The target is shikimate kinase from Cyanobacteriota, an enzyme of the pathway that makes aromatic amino acids. The site is a mostly helical surface bordered by strand and loop residues.

Target sequence: MAPADDAPPRPSHRDLARRLDGLNIYLVGMMGAGKSAVGRPLAEALGYRFIDADTALGEVAGRPIAEIFASDGEDGFRTLETAVLNGIASWHSLVVATGGGAVIRPENWGHMRQGLVVWLDAPADELVRRLAADPTPRPLLDAPDPAARLEALLHERRPLYAQADLTVAQQGGTPAAVALQVLEALPSVLRDPTPPPADPVRLQDADGQARRSLN

Starting design, a 92-residue minibinder: GLSEKEIIHKYASELSKELIREFLSEEKPKDEDIKKKQEEYFEKFKEFYKEEYGDDDDPENKEKFEKAKKEALIYPDVIGKLFKLFKKMINQ

This is the structural model for those sequences.
Amino acid sequence: MAPADDAPPRPSHRDLARRLDGLNIYLVGMMGAGKSAVGRPLAEALGYRFIDADTALGEVAGRPIAEIFASDGEDGFRTLETAVLNGIASWHSLVVATGGGAVIRPENWGHMRQGLVVWLDAPADELVRRLAADPTPRPLLDAPDPAARLEALLHERRPLYAQADLTVAQQGGTPAAVALQVLEALPSVLRDPTPPPADPVRLQDADGQARRSLN
Amino acid sequence: GLSEKEIIHKYASELSKELIREFLSEEKPKDEDIKKKQEEYFEKFKEFYKEEYGDDDDPENKEKFEKAKKEALIYPDVIGKLFKLFKKMINQ
């Protein structure tokens, strides 16, 4: 019998899930950052469900995302993305992989900050390597030099991703290993669920620290 | 501050969250209940828009209202479809 697998629902991860109390977790980051690959084992460890917002958007629209960009433009896509995130935010106990541009519209932050926002940060050269091996059409990289376009998008979006409640700088390893990094970092942004005292613990800042109480 | 589009979006978003919370409080809402709530959503949006931006008896205001209506109706439609998707995701 092989050694017991490192079972996703460890006792400490179950305690973390209880402290989250249904708070959604939104994974943000550039295309190629591994949001879905990390999000699935993360959800499993927490007893959460996993959803990819772009997949849900395509299902709702009944059309591939590339077709939405071609017919409705980026603004049309972003409008659907916002409506989908609005609907997702009404559910609880989800790990949500978001599109790379979900951080652009302020309305989307209004939905995502009802949960916790986690930036999966990966080096640009790693993103380029991962996307070169991925045949998925990416309308925003439809350019003569996709690697240079990716780097330009990352530069533009990095200040937006940095608004996340947590940043996880990927240090290599499997998607499951990155999910463990997220789990280990989550306690730093959670507060105890007990009622606050007469002088409640203040938020670290208005928008920069997630202390989300769903109760 | 917020543009007209951002204000309409914010209102539509908040009203649609009320819709979804009512569905989450019921065990099994029927499709006709969903449609009825979407119609109630639309009537509340019409009243909000009229109060904020005036009647649409001016031809230019009518065209603006129809554009705002089209964008606002995306939300209840998306929410209805997401509700069905999530019900499948939770295993039947």

All structures here are modeled, so every effect on binding is a prediction rather than a measurement. Each trial changes the best design so far and is compared with it.

## Trial 1

Problem: What do V78N and K81Y, both in binder helix 3, do?

Solution: They are predicted to impair binding severely. Binder V78 originally sits against target V60, A83 and V84, and binder K81 against target V60. The variant cannot be placed reliably, but polar asparagine plausibly suits this nonpolar patch poorly.

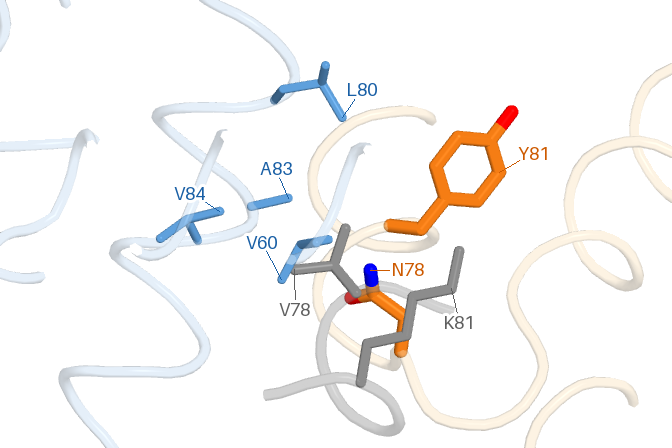
V78N and K81Y overlaid on the earlier pose near target V60, A83 and V84, with old side chains gray, new ones orange and target residues blue. Dashes in these pictures mark polar contacts in a single prediction; some don't hold up in repeat predictions, and the text doesn't count them.

## Trial 2

Problem: How do F86R and N91D fare in helix 3?

Solution: The calculation disfavors them. Binder F86 nestles against target I51, I88 and W91, while binder N91 has no lasting partner. The new pose is uncertain, though a charge among those hydrophobic residues is probably costly.

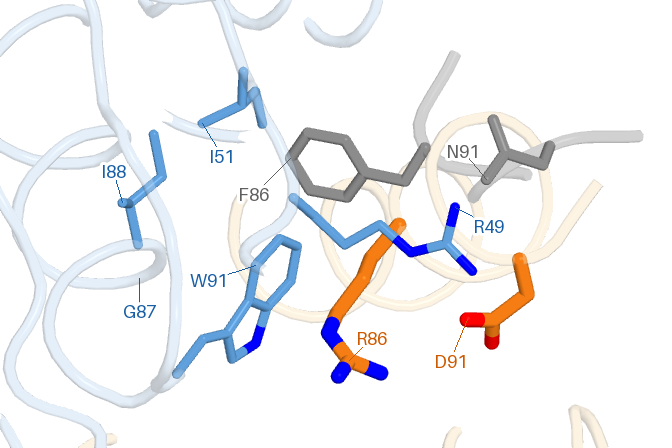
F86R and N91D with target R49, I51, I88 and W91.

## Trial 3

Problem: What about F86N with I90F, also in helix 3?

Solution: This pair is expected to hurt. Binder I90 only grazes target R49, and a ring there evidently cannot rescue a design lacking binder F86. No dependable pose shows why.

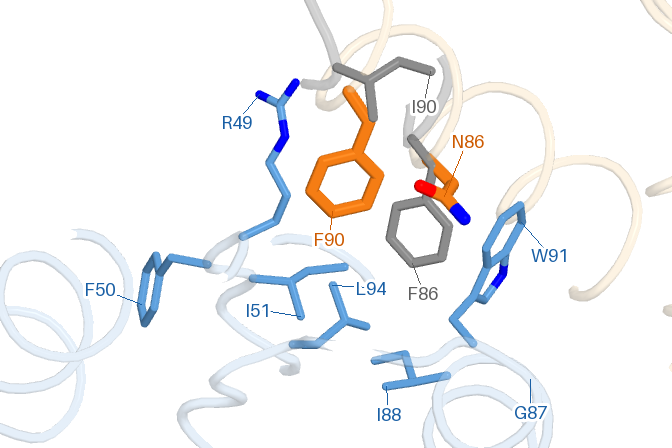
I90F and F86N with target R49, I51, I88 and W91.

## Trial 4

Problem: What happens when F86N accompanies K17M in helix 1?

Solution: The changes are predicted to destabilize the complex. Binder K17 lightly brushes target N86, S90, H111 and Q114. The variant's placement is unclear, but the shared F86N suggests that a small polar side chain replaces the ring poorly.

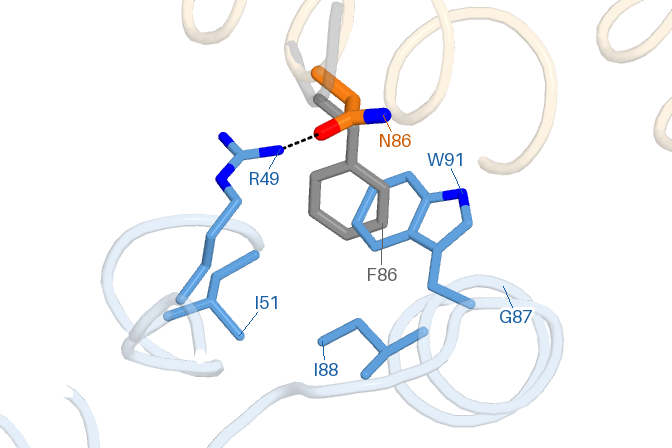
F86N with target I51, I88 and W91.

## Trial 5

Problem: How does S16V in helix 1 combine with F86Y?

Solution: Binding is predicted to be impaired. Valine cannot make binder S16's side-chain hydrogen bond to target N86, and tyrosine brings a hydroxyl to a hydrophobic patch. Either could matter, and the pose is unresolved.

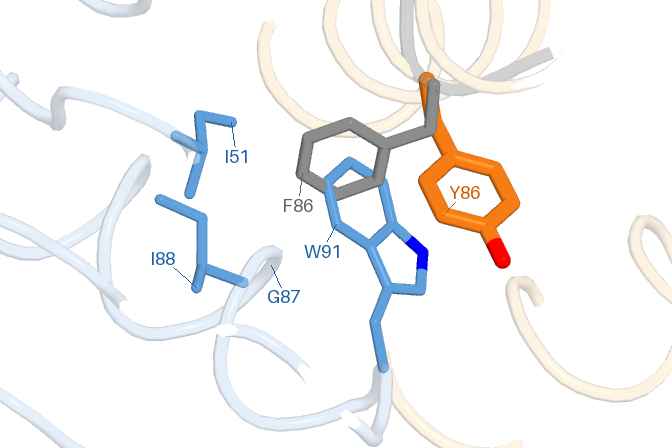
F86Y with target I51, I88 and W91.

## Trial 6

Problem: What is the effect of V78M with N91D?

Solution: These changes are disfavored by the calculation, which finds no trustworthy pose. Methionine is nonpolar but may be too long for the space beside target V60, A83 and V84. N91D could also contribute.

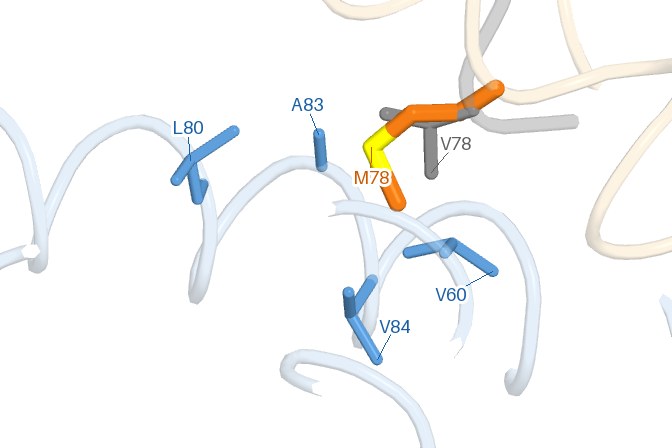
V78M with target V60, L80, A83 and V84.

## Trial 7

Problem: What follows from I20L in helix 1 and K46L in helix 2?

Solution: They are expected to help, and both are kept. Binder I20 touches target S90, whereas L20 also reaches target W91, perhaps because leucine branches farther from the backbone. Binder position 46 makes no consistent target contact either way, and its share is unknown.

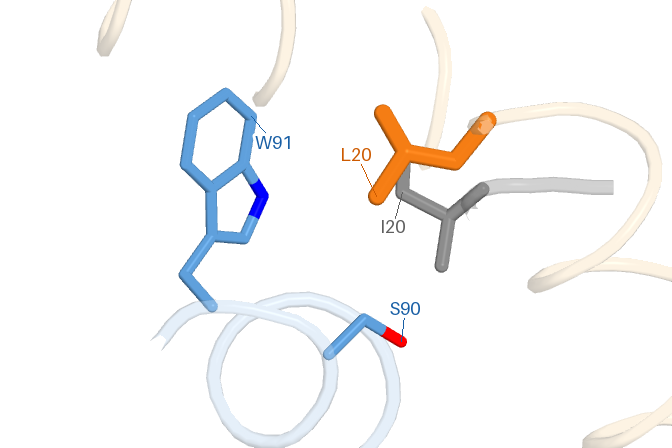
I20L with target S90 and W91.

## Trial 8

Problem: What do F23I in helix 1 and E26M in a loop do?

Solution: They are predicted to stabilize the complex greatly and are carried forward. Neither position engages the target steadily, before or after, so contacts do not explain the gain. An effect on the binder's own fold is possible.

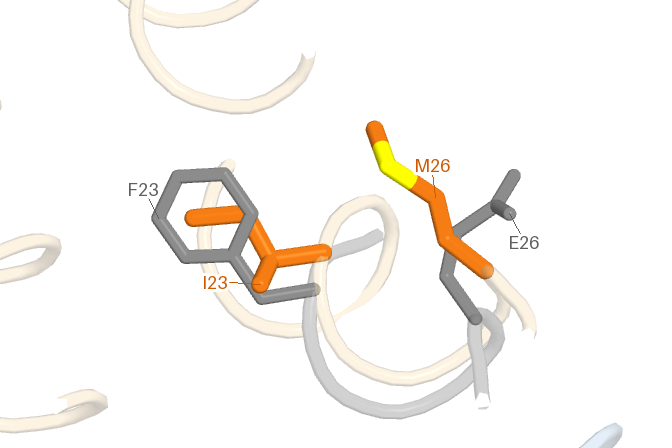
E26M and F23I, with the old binder overlaid on the new pose and no target residue near enough to draw.

## Trial 9

Problem: How do E71I and Y75F fare in helix 3?

Solution: The calculation favors them, and both join the best design so far. Binder F75 keeps tyrosine's contacts with target A83 and N86 and adds T82, while binder position 71 remains unengaged. The pose shifts, separating binder K5 from the like-charged target R105. Closer packing and less repulsion may both contribute.

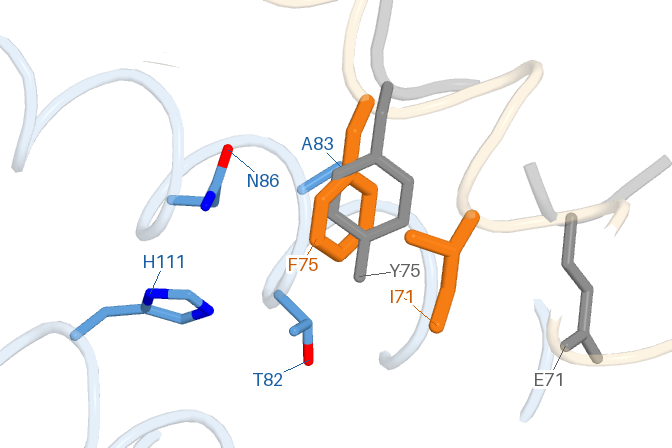
Y75F and E71I with target T82, A83 and N86.

## Trial 10

Problem: What about F86H and M89G in helix 3?

Solution: They are expected to hurt badly, and are dropped. Binder H86 still touches target W91 and hydrogen-bonds to it, and both new residues bond through their backbones to target R49. However, both positions lose target I51, and the shifted helix 1 loses contacts with target S90, E107 and Q114. The polar bonds apparently cannot replace the nonpolar packing.

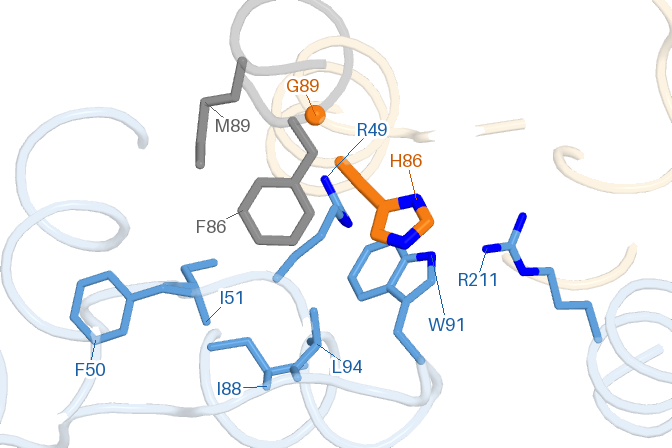
F86H and M89G with target R49, I51 and W91.

## Trial 11

Problem: What happens with H9Y in helix 1 and K81Y?

Solution: Predicted binding is essentially unchanged, so neither is kept. Binder Y9 trades target E107 for T79 and T82, with hydrogen bonds to target T79 and R105. Binder Y81 adds target A56 and E59 to V60. As the pose shifts, binder K17 loses target Q114 and binder L20 loses target S90, perhaps canceling the gains. K81Y thus seems tolerable here, casting suspicion on V78N in trial 1.

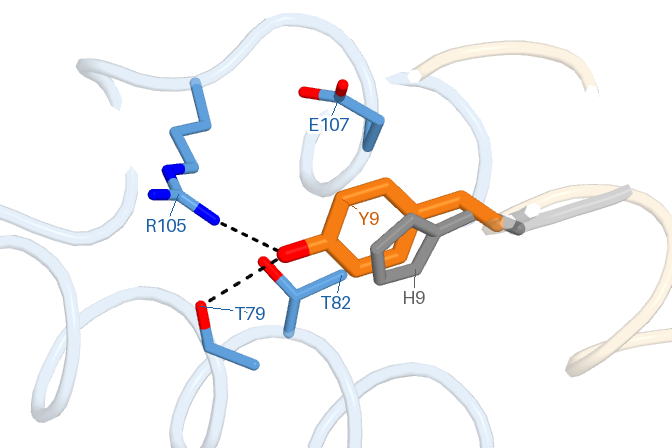
H9Y with target T79, T82, R105 and E107, the old binder overlaid on the new pose.

## Trial 12

Problem: How do F75L and I79Y work together in helix 3?

Solution: They are predicted to destabilize the complex sharply, and are discarded. Binder L75 loses target T82. Binder Y79 keeps isoleucine's contact with target G87 and adds hydrogen bonds to target N86 and S90. Its bulk may drive the accompanying shift, which takes binder L20 off target S90.

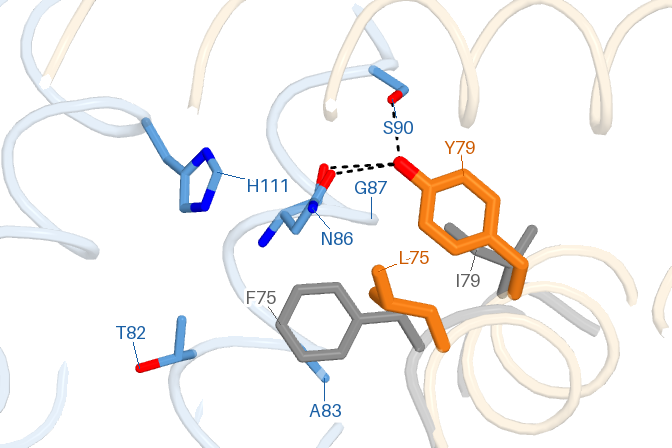
I79Y and F75L with target T82, N86, G87 and S90.

## Trial 13

Problem: What do L20I in helix 1 and F83L in helix 3 do?

Solution: The calculation strongly disfavors them, and neither is retained. Binder position 20 loses target W91, and binder K17 loses its hydrogen bond to target Q114. Binder L83 still touches target W91, but probably covers it less well than a ring.

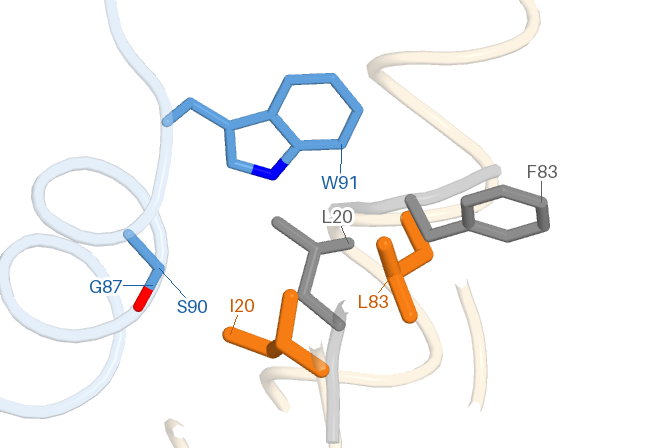
L20I and F83L with target G87, S90 and W91.

## Trial 14

Problem: What is the effect of L20P with K81Y?

Solution: A large loss of binding is predicted, with no reliable pose, and both are set aside. Proline likely distorts helix 1 where binder L20 meets target S90 and W91. It is the likelier cause, given trial 11.

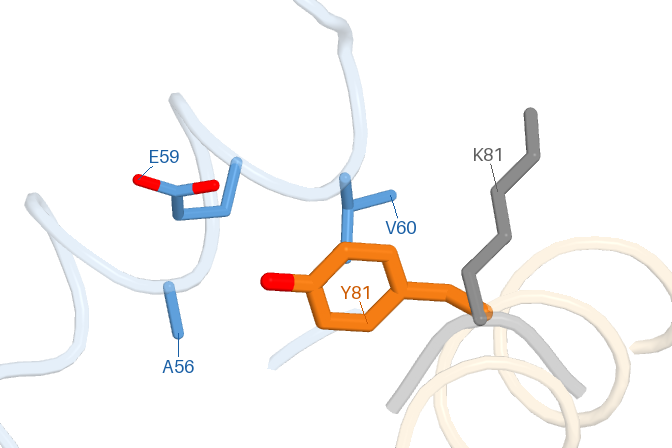
K81Y overlaid on the earlier pose with target A56, E59 and V60.

## Trial 15

Problem: How does K17Y fare with F75L?

Solution: The pair is expected to hurt and is not kept. Binder Y17 stays against target S90 and adds a backbone hydrogen bond to it, but loses lysine's bond to target Q114. Binder L75 again loses target T82. These losses seem to outweigh the shifted pose's gains, including a salt bridge from binder E6 to target R113.

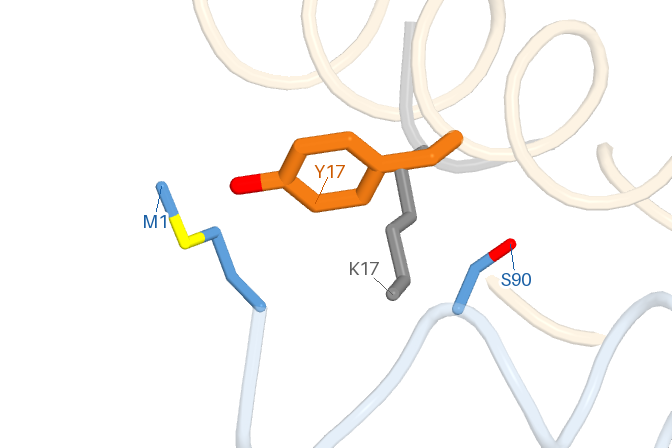
K17Y with target M1 and S90, the old binder overlaid on the new pose.

## The best design

The design from trial 9 is best overall, carrying I20L, F23I, E26M, K46L, E71I and Y75F. It is predicted to bind far better than the start, with a confidently modeled interface.

Final sequence: GLSEKEIIHKYASELSKELLREILSMEKPKDEDIKKKQEEYFEKFLEFYKEEYGDDDDPENKEKFEKAKKIALIFPDVIGKLFKLFKKMINQ

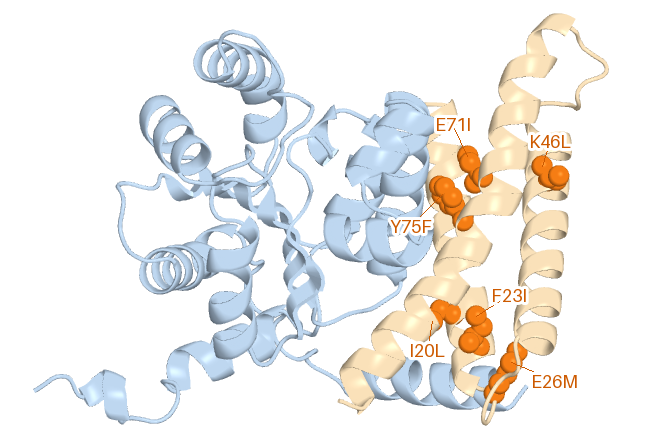
The final complex, with target pale blue, binder pale orange and changed side chains as orange spheres.

## What this target wants

Because changes come in pairs, individual preferences are inferences. The predictions favor a largely nonpolar face on binder helix 3: F75 against target T82, A83 and N86, compact V78 against V60, A83 and V84, I79 against G87, and L82 against V60 and G87. Binder F83 and F86 cover target W91, while binder F86 and M89 meet target I51.

On helix 1, they favor binder L20 against target S90 and W91, with polar binder S16 bonding to target N86, and binder S13 and K17 to target Q114.

They argue against polar or charged replacements for binder F86, polar or longer residues at 78, leucine at 75 or 83, tyrosine at 79 and proline at 20. Extra hydrogen bonds do not appear worth the loss of nonpolar packing.